Target, the cyanobacterial fluorescence recovery protein: MSTTINTTGWSHTEIEISQKVLKKAYQRETETLMAQVRNQIEDMSDMEQLWQIHDLLSAKRYDLDGKYDTREGMLVFTFAQLLKEGWISLEELTGLDSAKLGKISSLSKM

Starting design, a 94-residue minibinder: NILSESEITYILELEGEELELRVKLEVRDDPESPDYVIIKATATYEDEERVLTGSYEERVPRRHAEVGAILERIARKARFILSLEIEEDEARRQ

Modelled complex:
């Protein structure tokens, strides 16, 4: 699927920016997950809570794979989701053309 | 076959306008694997002149079919796709 606004693709510079921002976002999110797990282990008192940690990790691993969609046709959606969730800021995407930045910002508010 | 179905109405503000969108989530068996389901979100916008839709579906492990974060992401992608359809339609009408 492609957008009707962005048919020209992504420049080499834009890809470099995207890769750096995606790496930072993924690192931030996984560090937060590890802290959450650490806290849950500290509070754990029975096996049911351990199975709940397993369920959390299984679901989160699946969700991270789907969220970090790096295909060029999906990058605008991916960045919009990350911006909405607070893993990135629009300033970190400085260097993307203004049409892409505008779309990412608009979609993040939906 | 469809295992469950739900619908949620959203009010979204775009450029000073409030738009009413409906999002339907359908969960059905994956015909290729009993360990998976297909979750499809269809977002719909309707006014006096048009009905516009955006849809997105994803193959999801059955054990995760009720995980809120996953359902939310699928619904959001459908809404993103619908918003692009709305913008394209608006441009053609200008």

The site on the target is mostly helical. At one end, target S58, A59 and Y62 meet the binder's fourth strand and the loop after it. The binder's helix then runs past target D63, G66 and K67 to a largely nonpolar patch of target M74, F77, A80, L107 and M110, bordered by Q81, K84 and K103.

All structures and binding effects here come from computer predictions, not measurements. Each variant is built on and compared with the baseline, the best design so far, which is initially the starting design. Substitutions are always in the binder.

## Variant 1: E58N

Binder E58, on the fourth strand, hydrogen-bonds to target Y62. What happens with a shorter, neutral asparagine?

Prediction: The effect on binding is negative, and E58 stays. The variant has no reliable pose, so its contacts are unknown. Asparagine may be too short to keep the hydrogen bond.

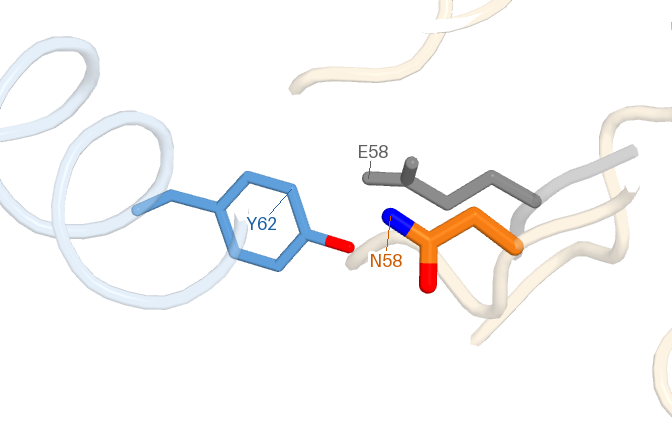
E58N beside target Y62, with the old side chain in gray, the new one in orange and the target in blue. The close-ups each come from a single predicted structure, whose polar contacts are dashed; the description keeps to bonds found in a majority of the models.

## Variant 2: R73K

On the binder's helix, R73 forms a salt bridge with target D63 and lies against G66 and K67. How does lysine, also positively charged, compare?

Prediction: R73K is expected to impair binding severely and is dropped. The complex cannot be modelled with confidence, but the result suggests that arginine's reach or its flat guanidinium group matters along with its charge.

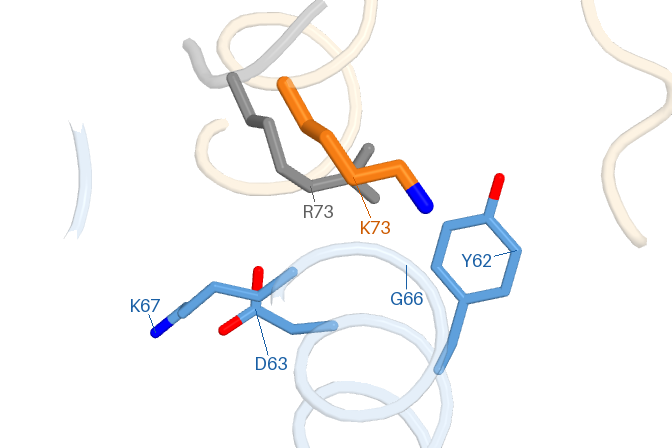
R73K with target Y62, D63, G66 and K67.

## Variant 3: R73S

What if the same arginine, which touches target D63, G66 and K67, becomes a small, polar serine?

Prediction: The effect is strongly negative, so R73 remains. Again no trustworthy pose emerges. Serine has neither the charge for a salt bridge nor, presumably, the length to cover this surface.

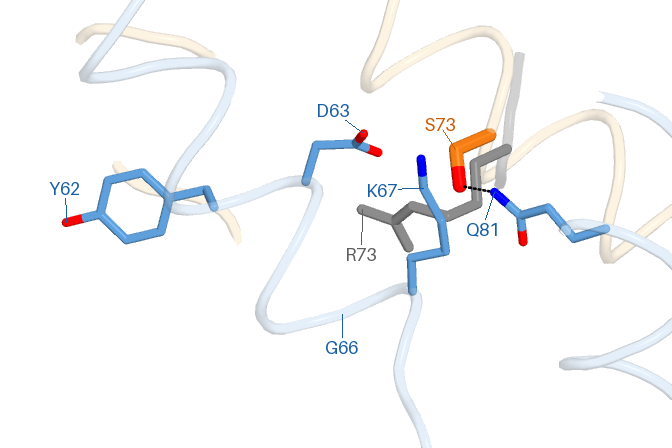
R73S with target Y62, D63, G66, K67 and Q81.

## Variant 4: A69F

Binder A69, near the start of the helix, only grazes target D63. What does a bulky phenylalanine do here?

Prediction: A69F is predicted to improve binding greatly, and this variant becomes the baseline. The ring rests against target A59, K60 and D63. Elsewhere, binder F80 gains contact with target Q81, and the like-charge pairing of binder R76 with target K84 eases. Phenylalanine probably fills space that alanine leaves open, covering a methyl group and the hydrocarbon parts of charged side chains.

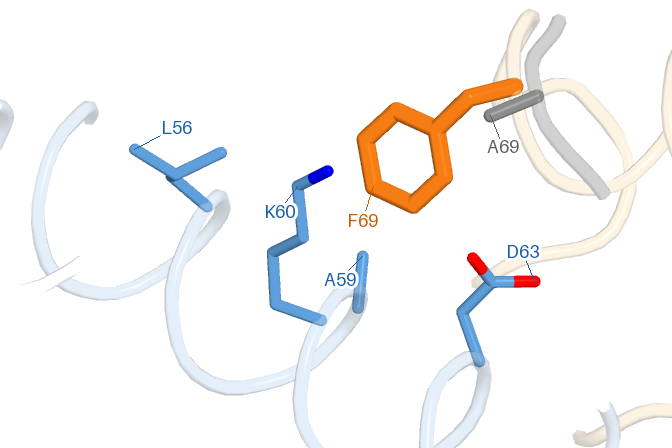
A69F with target L56, A59, K60 and D63.

## Variant 5: F69N

Binder F69 now covers target A59, K60 and D63. How does a small amide, asparagine, fare in its place?

Prediction: The effect is negative and large, and F69 is kept. N69 hardly reaches target D63, and the binder shifts, taking its F80 away from target A80 and Q81. A new salt bridge from binder K77 to target D69 apparently cannot replace the lost packing.

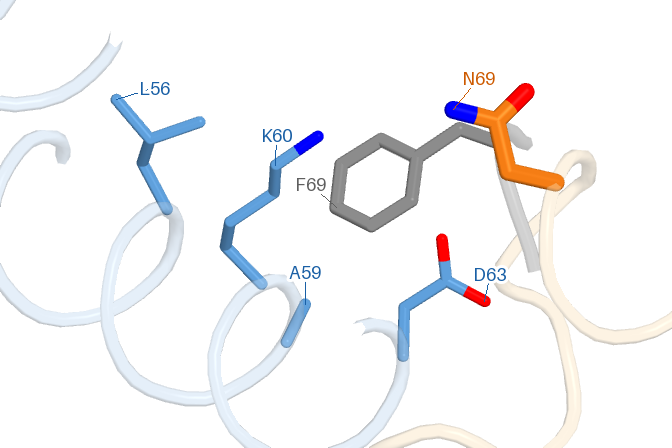
F69N with target L56, A59, K60 and D63.

## Variant 6: R73D

In this baseline, binder R73 still pairs with target D63 and touches G66 and K67. What follows from reversing its charge with aspartate?

Prediction: Modelled binding is badly impaired, and the baseline stands. D73 sits near two target acids, D63 and E85, so repulsion likely replaces attraction. Hydrogen bonds from binder H64 to the backbone of target S58 and from binder R76 to target Q81 also disappear.

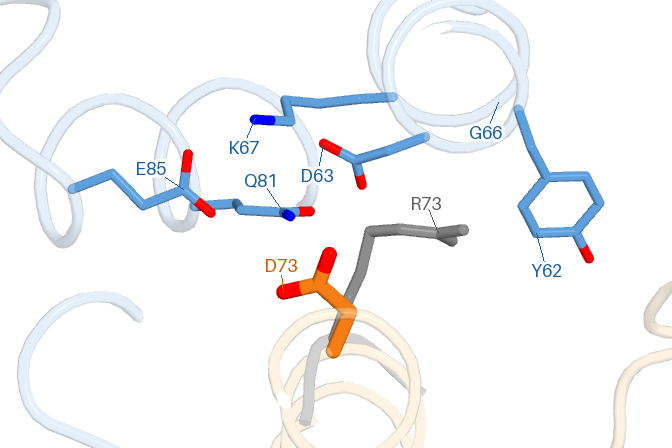
R73D with target residues including D63, K67 and E85.

## Variant 7: R73Y/L84S

Binder R73 bridges to target D63, while L84, farther along the helix, contacts target F77 and K103. What is the effect of tyrosine at 73 together with serine at 84?

Prediction: The pair has a strongly negative effect and is discarded. There is no dependable pose to inspect. Losing either the salt bridge or the leucine's nonpolar contact could be responsible, and this variant cannot separate them.

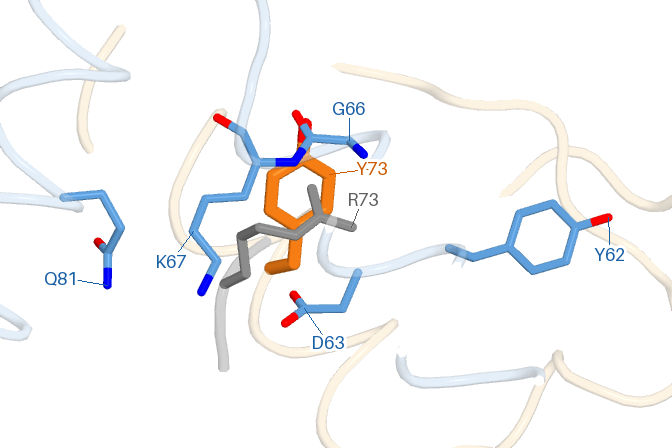
R73Y with target Y62, D63, G66, K67 and Q81.

## Variant 8: E87I

Binder E87, late in the helix, makes a salt bridge with target K103. What happens with nonpolar isoleucine?

Prediction: Computed binding is essentially unchanged, and E87 stays. I87 only brushes target S106 and M110. Other contacts adjust, with binder R76 gaining a salt bridge to target E85 and binder F80 leaving target M110. The original bridge may contribute little, or the adjustments may offset its loss.

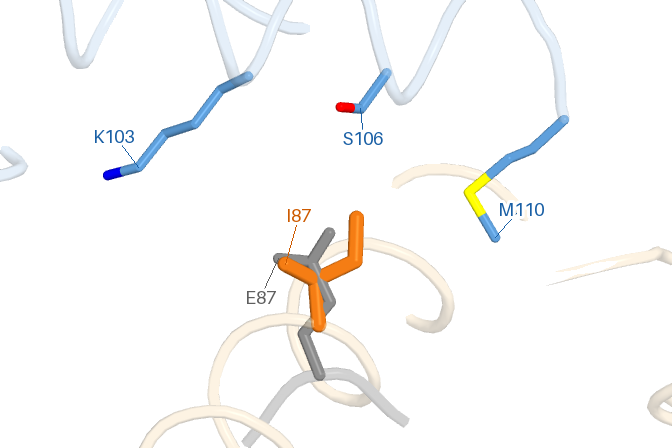
E87I with target K103, S106 and M110.

## Variant 9: F69Q

Binder F69 lies against target A59, K60 and D63. How does glutamine, one carbon longer than asparagine, perform there?

Prediction: F69Q is expected to impair binding sharply and is not kept. Q69 touches target D63 and hydrogen-bonds to it, but leaves A59 and K60, and the pose moves. Taken with alanine and asparagine, this suggests that broad nonpolar coverage matters more here than a hydrogen bond.

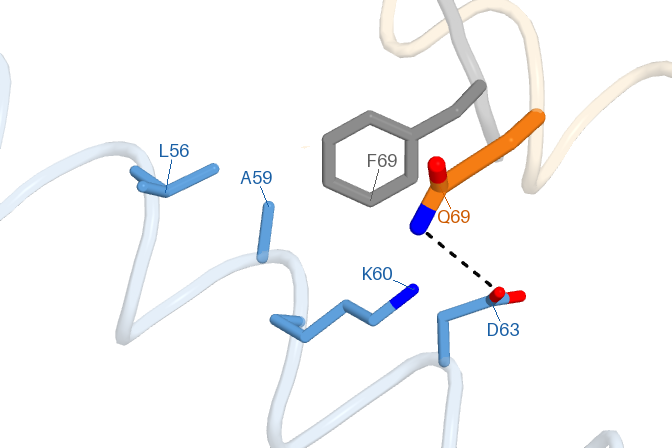
F69Q with target L56, A59, K60 and D63.

## Variant 10: R73K/R79N

On the binder's helix, R73 contacts target D63, G66 and K67, and R79 hydrogen-bonds to the backbone of target M110. What if they become lysine and asparagine?

Prediction: The effect is strongly negative, and both arginines remain. K73 keeps the salt bridge to target D63 but loses the surrounding packing, while N79 touches target M110 without the hydrogen bond. Since R73K alone is very unfavorable in the starting design, it plausibly explains much of this, although R79N may contribute.

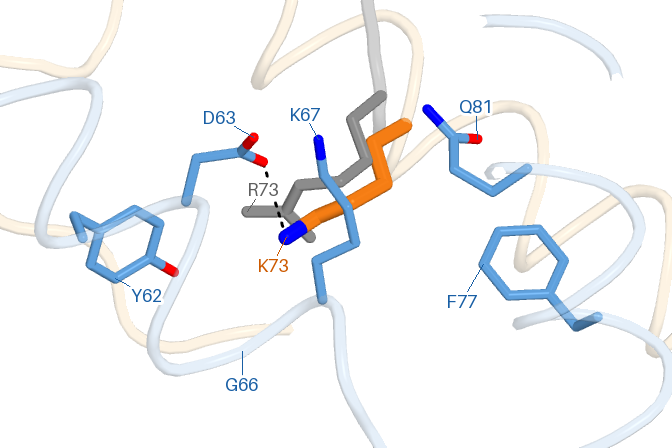
R73K with target residues including D63, G66 and K67.

## Variant 11: I81Y

Binder I81, on the helix, sits against target F77. What does a larger, aromatic tyrosine do?

Prediction: The effect is positive, and I81Y joins A69F in the baseline. Y81 keeps target F77 and also reaches T3, near the target's N-terminus. Binder F69 gains target L56, and binder L19 picks up target M110 as binder F80 loses it. The longer side chain probably helps by widening the contact surface.

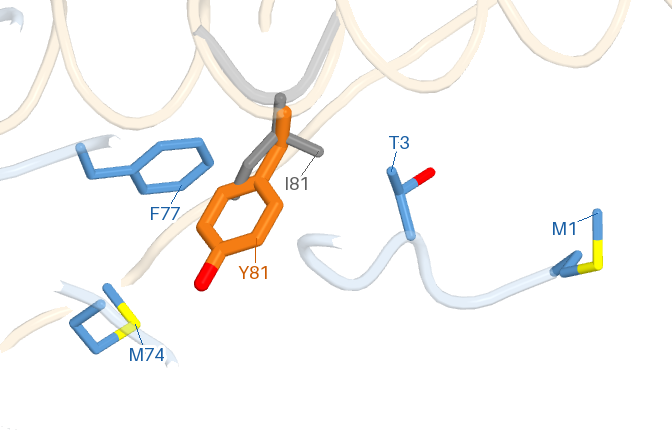
I81Y with target M1, T3, M74 and F77.

## Variant 12: K77Y

Binder K77, in mid-helix, rests on the nonpolar target residues M74 and F77. How does tyrosine compare?

Prediction: The effect is about neutral, so K77 is retained. Y77 keeps both contacts and adds target Q81, but binder L19, F69 and I70 lose touch with target M110, L56 and A59, respectively. The gain and losses may cancel.

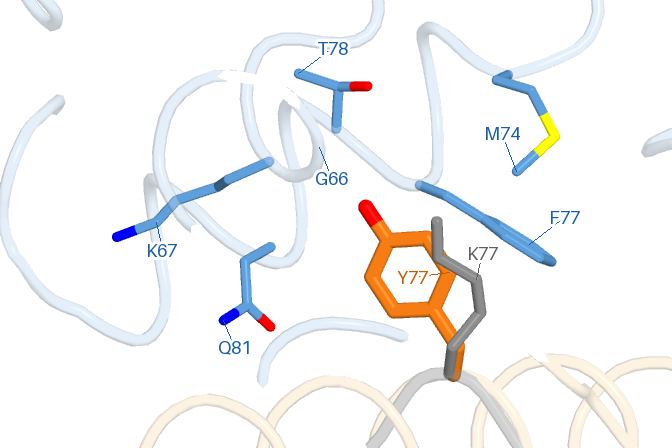
K77Y with target residues including M74, F77 and Q81.

## Variant 13: F80L

From the helix, binder F80 contacts target F77, A80, Q81 and L107. What happens when leucine replaces the ring?

Prediction: Modelled binding stays about the same, and the baseline keeps F80. L80 holds target F77 and L107 and trades A80 and Q81 for M110. A sizeable hydrophobic side chain seems sufficient here, aromatic or not.

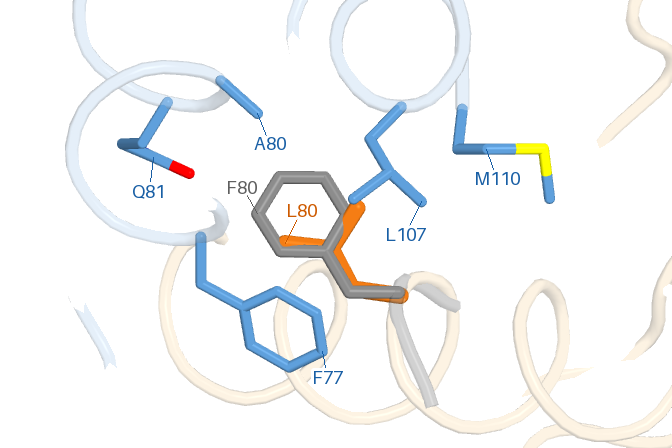
F80L with target F77, A80, Q81, L107 and M110.

## Variant 14: Y81L/E85K

Binder Y81 touches target T3 and F77, and binder E85, a helical turn away, also touches T3. What do leucine at 81 and lysine at 85 do together?

Prediction: They are expected to impair binding, and neither is adopted. L81 keeps only target F77, and K85 makes no consistent contact with the target. Both positions let go of target T3, a plausible cause, though the share of each substitution is unknown.

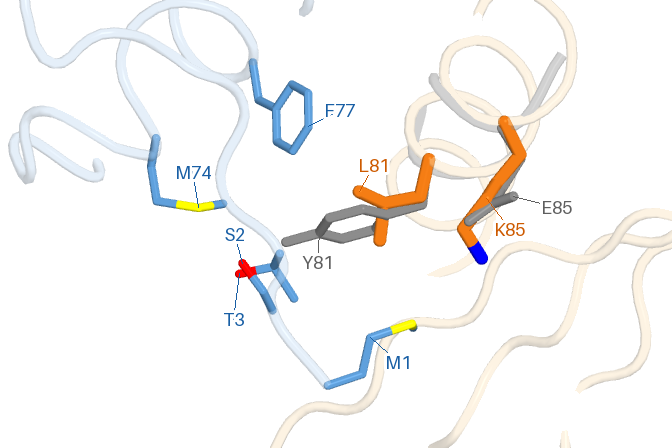
Y81L/E85K with target M1, S2, T3, M74 and F77.

## Variant 15: R76F/R79A

On the helix, binder R76 lies against target K84, and binder R79 touches target M110 and hydrogen-bonds to its backbone. What if phenylalanine and alanine replace them?

Prediction: The pair is predicted to improve binding, and both enter the baseline. F76 contacts target F77, A80, Q81, K84, L107 and M110, while A79 only skims M110. The binder shifts, its E72 forming a salt bridge with target K84 and its Y10 reaching target M110, though a few other contacts lapse. Filling the nonpolar patch and removing positive charge near target K84 are likely reasons, but neither substitution is tested alone.

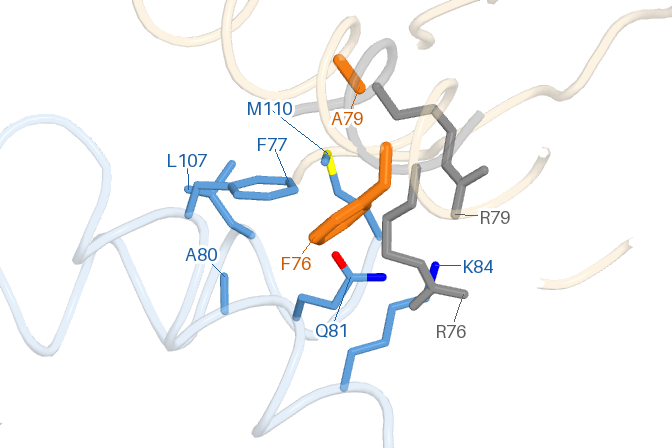
R76F/R79A with target F77, A80, Q81, K84, L107 and M110.

## Variant 16: V60D/R73Y

Binder V60, on the fourth strand, leans on target Y62. Binder R73 pairs with target D63 and touches G66, K67 and Q81. How do aspartate at 60 and tyrosine at 73 fare?

Prediction: A large negative effect leaves the baseline as it is. The binder cannot be placed with confidence. A charge against the ring of target Y62 and the loss of the salt bridge could each be costly.

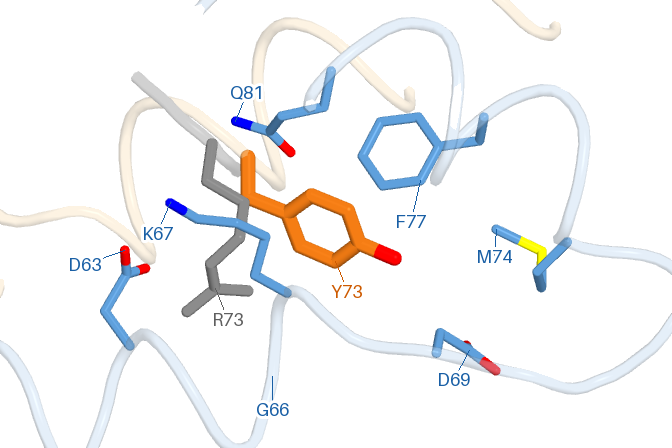
R73Y, with the variant overlaid on the baseline's pose, among target residues including D63, G66, K67 and Q81.

## Variant 17: L12V/R73E

Binder L12, on the first strand, touches target S106 and M110, while binder R73 bridges to target D63. What happens with valine at 12 and glutamate at 73?

Prediction: The effect is negative, and neither is carried forward. V12 keeps only target M110. E73 still touches target Q81 but brings negative charge close to D63. Repulsion is a likely cause, as with R73D, although the smaller valine may also matter.

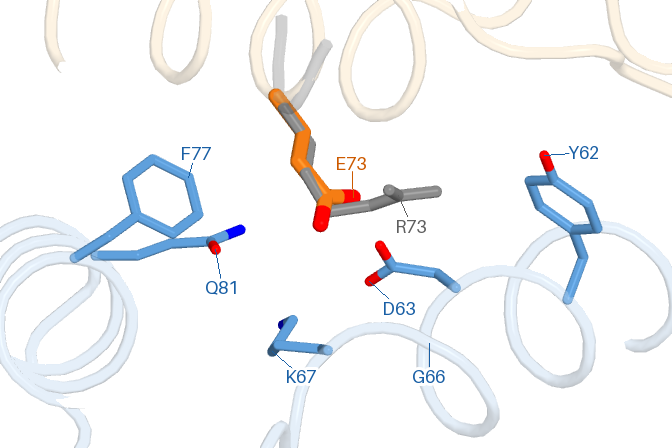
R73E with target residues including D63, K67 and Q81.

## What the target wants from a binder

The best design overall is variant 15, which carries A69F/R76F/R79A/I81Y. It is predicted to bind far better than the starting design, and its interface is modelled with confidence.

Its sequence: NILSESEITYILELEGEELELRVKLEVRDDPESPDYVIIKATATYEDEERVLTGSYEERVPRRHAEVGFILERIAFKAAFYLSLEIEEDEARRQ

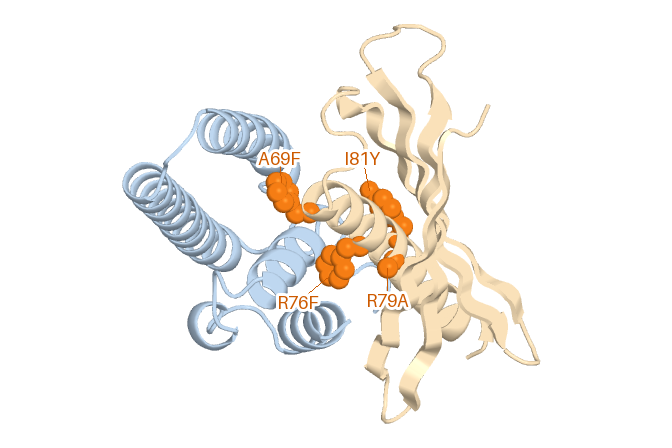
The final complex, with the target in pale blue, the binder in pale orange and side chains that differ from the start as orange spheres.

The predictions favor a binder helix with arginine at 73 and phenylalanine at 69. R73 combines a salt bridge to target D63 with packing along G66 and K67, and F69 covers target A59, K60 and D63. They also favor large hydrophobic side chains over target F77 and L107: phenylalanine at 76, tested only with alanine at 79, and phenylalanine or leucine at 80. Tyrosine is preferred to isoleucine at 81, although in the final pose it touches target M74 instead of T3 and F77. At the other end, binder residues 58 to 61 and H64 gather around target Y62, with glutamate preferred to asparagine at 58.

Binder positions 77 and 87 appear more tolerant, accepting tyrosine and isoleucine, respectively, with little change. The predictions argue most clearly against small or polar side chains at 69 and against replacing R73, whether with an acid, a serine or even a lysine.